The target is a STAS/SEC14 domain-containing protein from Bacteroidota.

Target sequence: MTTHKVYSTHFDSELDSVISIWKGYSTSIQFREGTEEMLGIIESNRTQKVLVDLKEMVLIGKDDQEWMDRSFLPSAIEKGMKIVAVVQPDYYFNKVAVESIVYKINQQLLTVNFFKTIEDARVWLKNEK

Starting binder sequence: DYKDRLREAFDAVDDLYELAREAVEEGDIEEAEDYLNFILDLLEEAKEVLKEYREQDGGDGDEFSIIENLDAMISRVEEYLERLRR

The predicted pose of the binder on its target:
Amino acid sequence: MTTHKVYSTHFDSELDSVISIWKGYSTSIQFREGTEEMLGIIESNRTQKVLVDLKEMVLIGKDDQEWMDRSFLPSAIEKGMKIVAVVQPDYYFNKVAVESIVYKINQQLLTVNFFKTIEDARVWLKNEK
Amino acid sequence: DYKDRLREAFDAVDDLYELAREAVEEGDIEEAEDYLNFILDLLEEAKEVLKEYREQDGGDGDEFSIIENLDAMISRVEEYLERLRR
């Protein structure tokens, strides 16, 4: 039996970045736990850079979008997150959700760029200081 | 294009219904409610896609019956959520 995994998160020392990869359907608990796990890695490695690969992630629910905006993102910025590379979802409704979250962000506090592939995101992050 | 977006929405709704059914069978009621609420989110977004299509192109008549179907689906999901005690 294959164990289904909706996200994986790790620190990439070559990129000095947290790497978070999502696919399929998550519950709200899984979504919030996975995004909070990123904060722990940011703190323990003292990095400002995050790569979030959402290519195969199908959706983020409306309540979780609001939670991202009102709670998670302010906390992440306070803990030092400054540079985020997003690999865009292939799924239309999640692409809209992610764009909605990002367009509310104060660009003076957080740099966010979108990419079609993880390879392009990695190249960009490697050049960010 | 709007029909491809609707197909994506309906495919996800089918997946989420199955996940909700499996969660209920396992006794994971909070998980089932998450999936059902995600269905409601998708159905409302699908209605927005149809409204945008009507505003831009005037529609072709089919979108009216699709909206009625989406409203019926929303009602059935809301009824199911109520039966799960929420």
């Amino acid at each position: 039996m294959t164990t289904h995994k909706v996200y994986s998160t790790h620190f990439d020392s070559e990129l000095d970045s947290v790497i978070s990869i999502w696919k399929g359907y998550s519950t709200s608990i899984q979504f919030r736990e996975g995004t909070e796990e990123m904060l722990g890695i940011i703190e323990s490695n003292r990095t400002q850079k995050v790569l979030v690969d959402l290519k195969e992630m199908v959706l983020i629910g409306k309540d979780d979008q609001e939670w991202m905006d009102r709670s998670f993102l302010p906390s992440a910025i306070e803990k030092g997150m400054k540079i985020v590379a997003v690999v865009q979802p292939d799924y239309y409704f999640n692409k809209v959700a992610v764009e909605s979250i990002v367009y509310k962000i104060n660009q003076q506090l957080l740099t966010v760029n979108f990419f079609k592939t993880i390879e392009d995101a990695r190249v960009w992050l490697k050049n960010e200081k | 294009d709007y029909k491809d977006r609707l197909r994506e929405a309906f495919d996800a709704v089918d997946d989420l219904y199955e996940l909700a059914r499996e969660a209920v069978e396992e006794g994971d009621i909070e998980e089932a409610e998450d999936y059902l609420n995600f269905i409601l989110d998708l159905l409302e977004e699908a209605k927005e896609v149809l409204k945008e299509y009507r505003e831009q192109d005037g529609g072709d008549g089919d979108e009216f019956s699709i909206i009625e179907n989406l409203d019926a689906m929303i009602s059935r999901v809301e009824e199911y959520l109520e039966r799960l005690r929420r």

All structures and binding outcomes here are computed predictions, not measurements.

Problem. Do the mutations E8M and F38N reduce the binder's affinity for the target?

Solution. Yes, predicted affinity falls far below that of the parent, the best design so far. On the binder's first helix, E8 hydrogen-bonds to the backbone of target Y92 and F93, which methionine's side chain cannot do. On the second, F38 lies against target T27, L59 and G61, whereas asparagine reaches only L59. Either loss could be responsible.

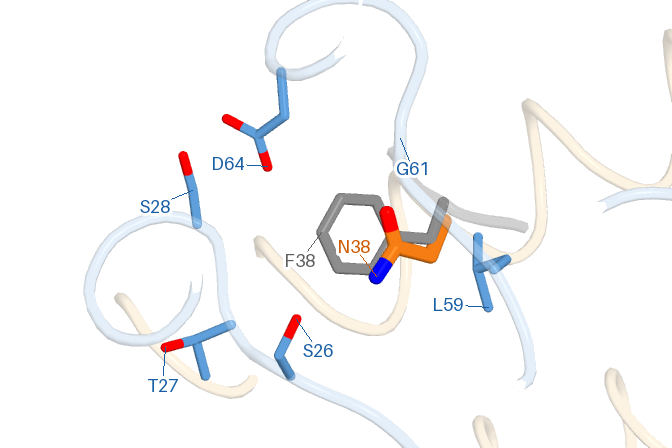
F38N near target T27, L59 and G61, with the old side chain gray, the new one orange and target residues blue. Only one of the repeated predictions is pictured each time, with dashes for its possible hydrogen bonds; the text goes by what most predictions agree on, which may be fewer bonds.

Problem. Is the binder improved by E8V, E30I, D34N and E45S?

Solution. It appears not; predicted binding is far worse, and the variant has no reliable placement on the target. Valine cannot make E8's hydrogen bonds, and serine cannot make E45's salt bridge to target K62, but the four mutations cannot be judged separately.

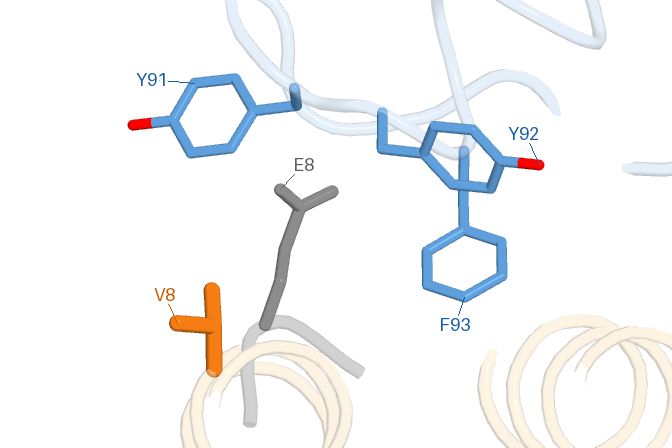
E8V near target Y91, Y92 and F93, with the variant laid onto the parent's pose.

Problem. How should a variant with A9I, D15T, A46S and V49A rank against the parent?

Solution. Far below it in predicted binding, with no trustworthy pose. In the parent, A9 and V49 touch target F93, and D15 hydrogen-bonds to target Y25. Isoleucine may crowd the first ring, or threonine may miss the second.

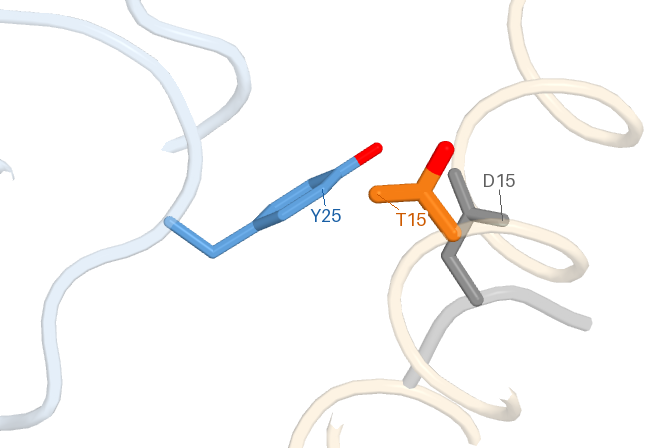
D15T beside target Y25.

Problem. What do A9I and E31L do to target engagement?

Solution. They probably weaken it greatly, and the pose is again uncertain. E31 normally rests on target T27. The mutation shared with the previous variant is A9I, which suggests, without proving, that there is little room beside target F93.

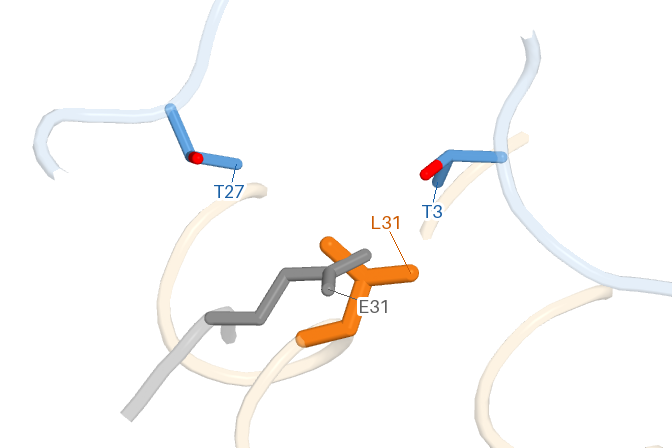
E31L near target T3 and T27.

Problem. Do L19F and E31I reduce affinity?

Solution. No, predicted affinity stays about the same, and the parent is kept. Binder F19 meets target Y25 as leucine does, and I31 takes over the contact with target T27. Position 31 apparently accepts a hydrophobic side chain, which adds to the suspicion about A9I.

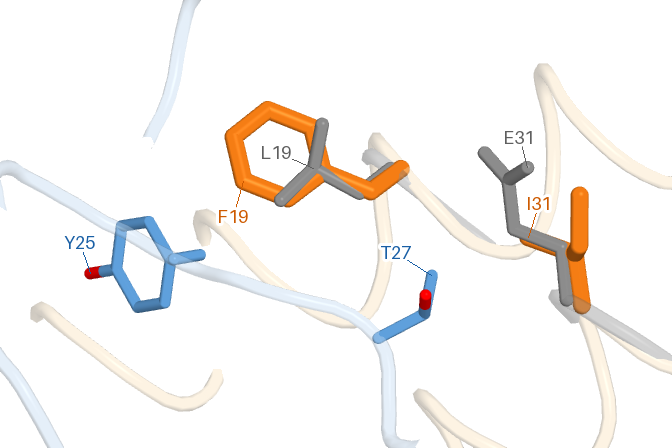
L19F and E31I beside target Y25 and T27.

Problem. Is the binder improved by R5K and D34S?

Solution. It appears so; predicted binding is stronger, and both mutations pass into the new parent. Lysine keeps arginine's contact with target Y92. Serine preserves the hydrogen bond to the backbone of target S28 and also nestles against T27. Elsewhere, binder E8, E30 and L42 gain contacts with target F93, I29 and L59, respectively. The smaller serine may let the helix sit closer, though lysine could contribute too.

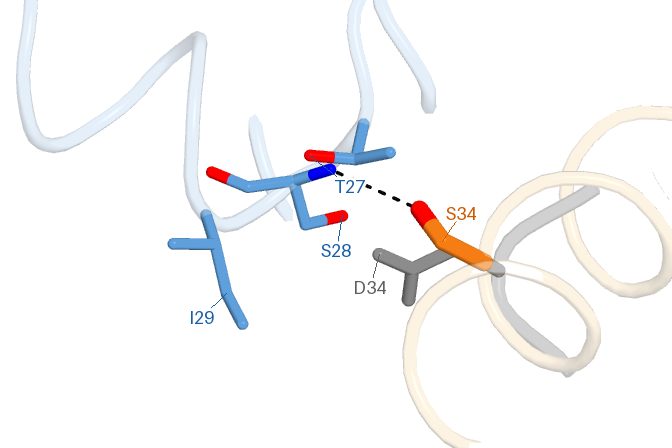
D34S beside target T27, S28 and I29.

Problem. Where should a variant with E31R and F38W rank against the parent?

Solution. Far below it, by prediction. Binder R31 still touches target T27, but W38 gives up T27 and reaches Y25 and S26. Binder S34 loses its hydrogen bond, and E30 leaves target I29. The larger ring may be pushing this end of the helix out of place.

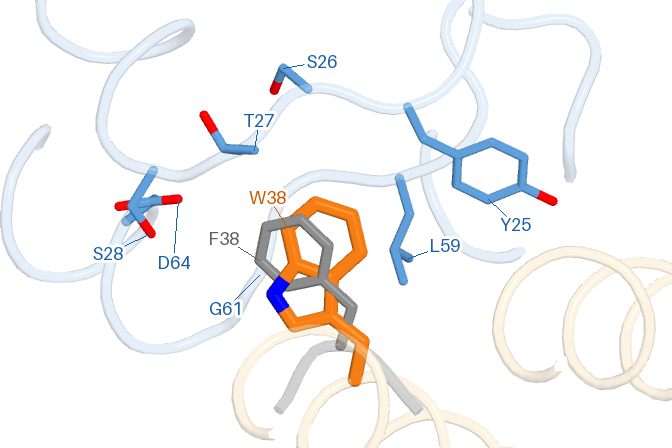
F38W among target Y25, S26, T27, L59 and G61.

Problem. What happens to engagement with K5W, E8D, E30K and V49T?

Solution. It probably becomes much weaker, and no dependable complex emerges. Binder positions 5, 8 and 49 all face the target's aromatic Y91–F93 stretch. Aspartate keeps E8's charge but is one carbon shorter, perhaps too short to reach that backbone. The other three mutations may matter as well.

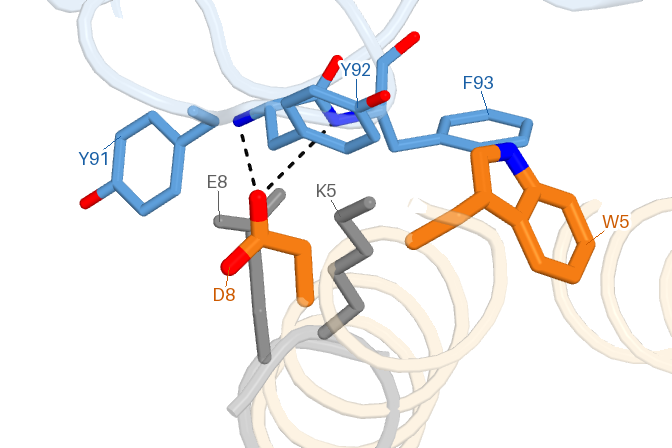
E8D and K5W near target Y91, Y92 and F93.

Problem. Do L19A and L42V lower affinity?

Solution. Yes, the predicted drop is large. Alanine at binder position 19 no longer holds target Y25. V42 keeps target L59 but loses F93, as does binder V49. Trimming both leucines plausibly leaves two aromatic rings less well covered.

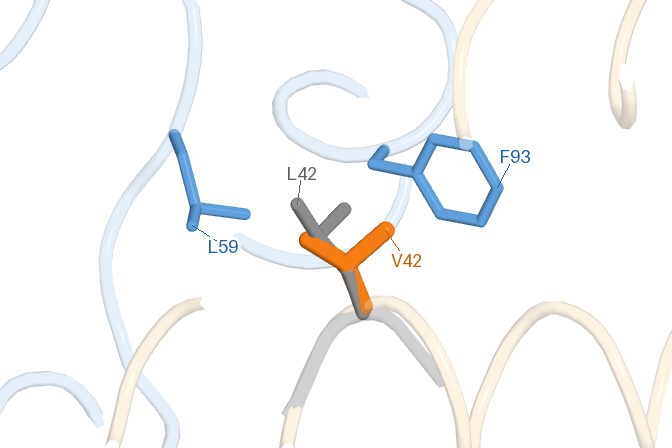
L42V near target L59 and F93.

Problem. Do A12Y, L19M, E45S and A46G improve the binder?

Solution. It appears not; modelled binding is much worse. Binder position 12 trades target Y25 for V58 and Y91, while E8 loses its contacts with Y91 and F93, as though the tyrosine displaces it. M19 retains target Y25, but S45 gives up K62. Glycine, a poor helix former, may add to the cost.

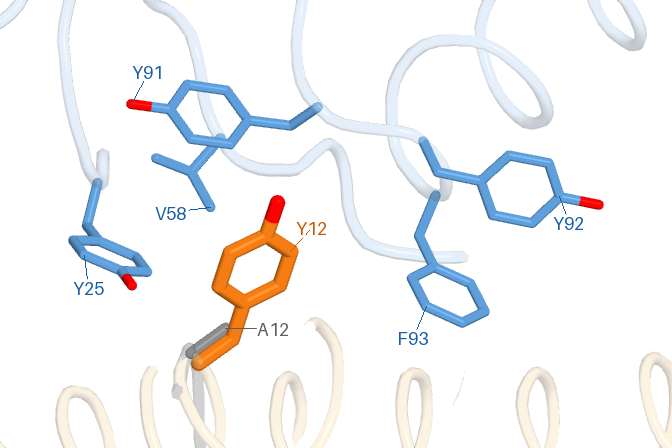
A12Y among target Y25, V58, Y91 and F93.

Problem. How does a variant with F38Y and L42S compare with the parent?

Solution. Its predicted binding ranks far lower, and its placement is unresolved. Both parent residues touch target L59, and L42 also touches F93. Introducing two hydroxyls into this hydrophobic patch may be costly, because buried polar groups need partners.

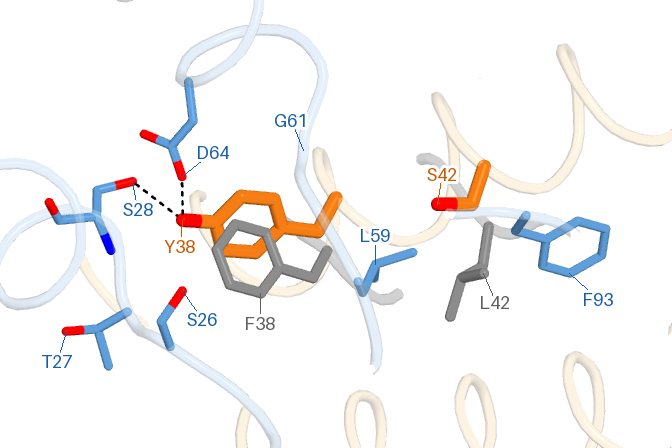
F38Y and L42S near target T27, L59, G61 and F93.

Problem. What is the consequence of D15M and D41L for engagement?

Solution. Probably much weaker engagement, with no convincing pose. Binder D15 hydrogen-bonds to target Y25, and D41 to the backbone of target K62. Neither hydrophobic replacement can make the same bond, so the variant may have lost two anchors at once.

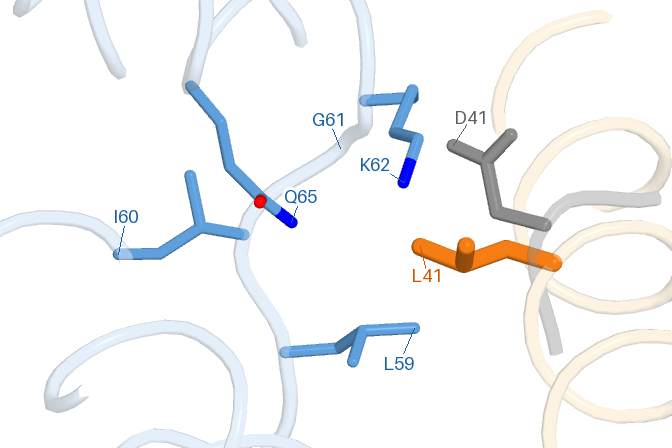
D41L near target G61 and K62.

Problem. Do F38S and E45V reduce affinity?

Solution. Yes, predicted affinity is lower, though the fall is less severe than the earlier ones. Binder S38 only grazes target L59 and leaves T27 and G61. V45 keeps target F93 but cannot pair with K62. The contacts do not explain why such losses cost comparatively little.

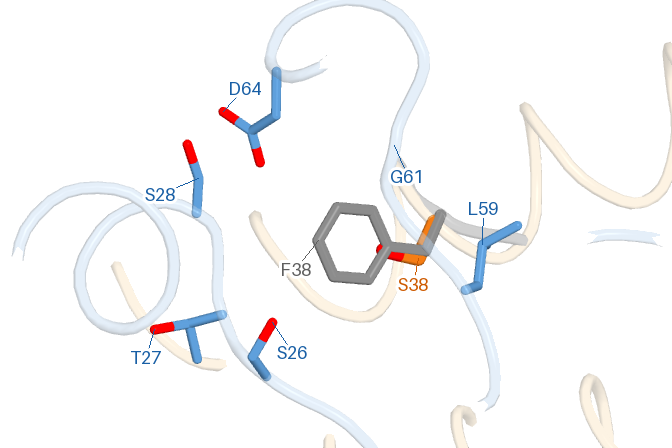
F38S near target T27, L59 and G61.

Problem. Is the binder improved by D41E and L42V?

Solution. It appears not; predicted binding worsens sharply. Binder E41 keeps the bond to target K62 and adds a contact with G61, but V42 again loses F93. Further along, binder S34 loses its hydrogen bond and E30 its contact with target I29, suggesting that the helix shifts.

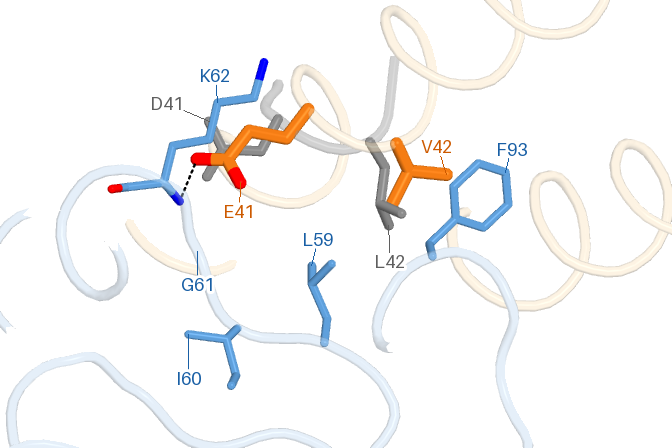
D41E and L42V near target L59, G61, K62 and F93.

Problem. Where should a variant with A12I, L42V, A46T and E48D rank?

Solution. Above the parent in predicted binding, so all four mutations are carried forward. Binder position 12 leaves target Y25 to pack against V58 and F93. This time V42 keeps F93 and gives up L59. Binder V49 loses F93, and E45 no longer pairs with target K62. T46 only brushes F93, and D48 makes no lasting contact.

L42V also occurs in two much poorer variants, so its effect may depend on its neighbours. Isoleucine plausibly supplies packing that the smaller valine gives up, although no variant tests it alone.

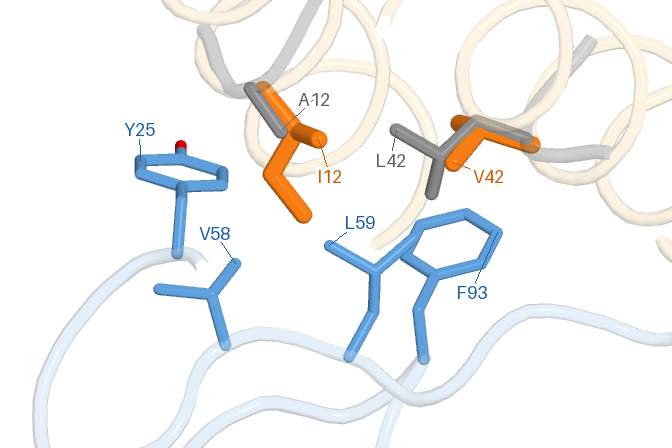
A12I and L42V near target Y25, V58, L59 and F93.

Problem. How do E8Q and E45V affect engagement?

Solution. There is probably little change, and the parent stays. Binder Q8 keeps the hydrogen bond to the backbone of target Y92 and still touches Y91 and F93, though the bond to F93 goes. V45 meets F93 as glutamate does. Length and hydrogen bonding may matter more than charge at position 8, and this parent has no salt bridge at position 45 to lose.

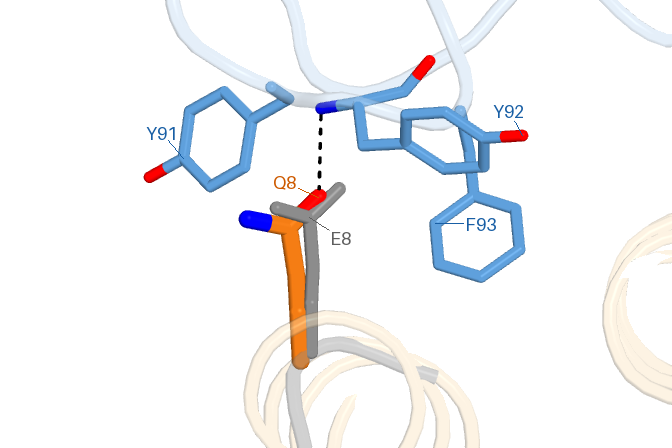
E8Q beside target Y91, Y92 and F93.

Problem. Do E8D, S34K, F38E and D41N reduce affinity?

Solution. Yes, the prediction is far poorer, and the binder finds no credible position. Three of its hydrogen-bonding residues change together, while a charge replaces the ring that covers target L59 and G61. Any of these could be disruptive.

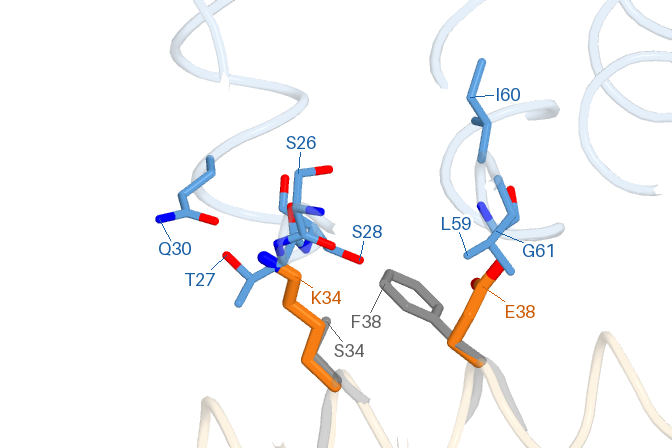
F38E and S34K near target T27, S28, L59 and G61, with the variant laid onto the parent's pose.

Problem. Is the binder improved by A9Q and Y35L?

Solution. It appears not; predicted binding is far worse and the pose unreliable. Glutamine, like isoleucine earlier, enlarges the binder's alanine beside target F93, while leucine removes a ring that rests on target T27. Crowding at position 9 fits all three variants that alter it, but each carries other mutations.

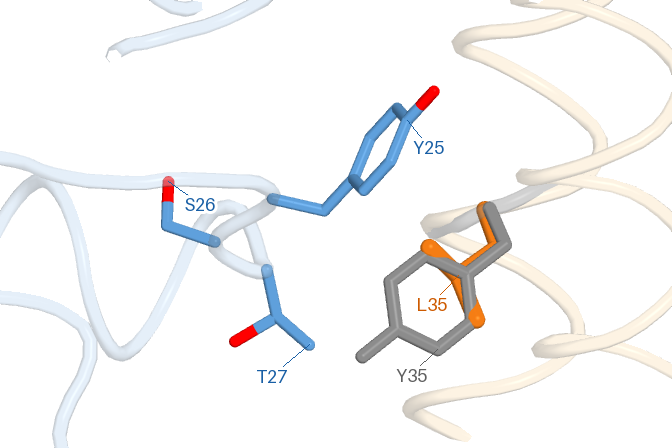
Y35L near target Y25, S26 and T27, with the variant laid onto the parent's pose.

The best design overall carries R5K, A12I, D34S, L42V, A46T and E48D. It is predicted to bind better than the starting binder, with a confidently modelled interface.

Final binder sequence: DYKDKLREAFDIVDDLYELAREAVEEGDIEEAESYLNFILDVLEETKDVLKEYREQDGGDGDEFSIIENLDAMISRVEEYLERLRR

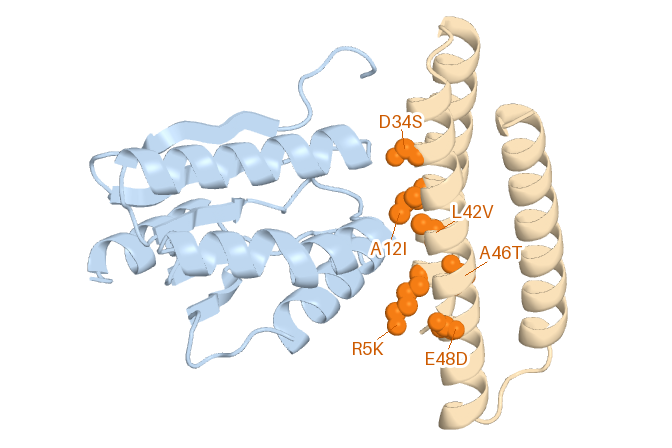
The whole final complex, with the target pale blue, the binder pale orange and side chains that differ from the start as orange spheres.

What does this target want from a binder? The predictions favor close packing around target F93, with a small alanine at binder position 9, isoleucine at 12 and, alongside that isoleucine, valine at 42. They favor phenylalanine at 38, over target T27, L59 and G61, and a sizeable hydrophobic residue at 19, which joins L16 against target Y25. Binder K5 and V49 cover target Y92, and Y35 rests on T27.

They also favor keeping the binder's hydrogen bonds: glutamate or glutamine at 8 for the backbone around target Y92, aspartate at 15 for Y25, serine at 34 for the S28 backbone, and aspartate at 41 for the K62 backbone. Positions 31 and 45 appear more tolerant, and the salt bridge to K62 seems dispensable.

The predictions argue against enlarging position 9, shortening 8 or 19, placing tyrosine at 12, replacing F38, making 42 polar, or making 15 and 41 hydrophobic. Since every variant combines mutations, each of these preferences remains an inference.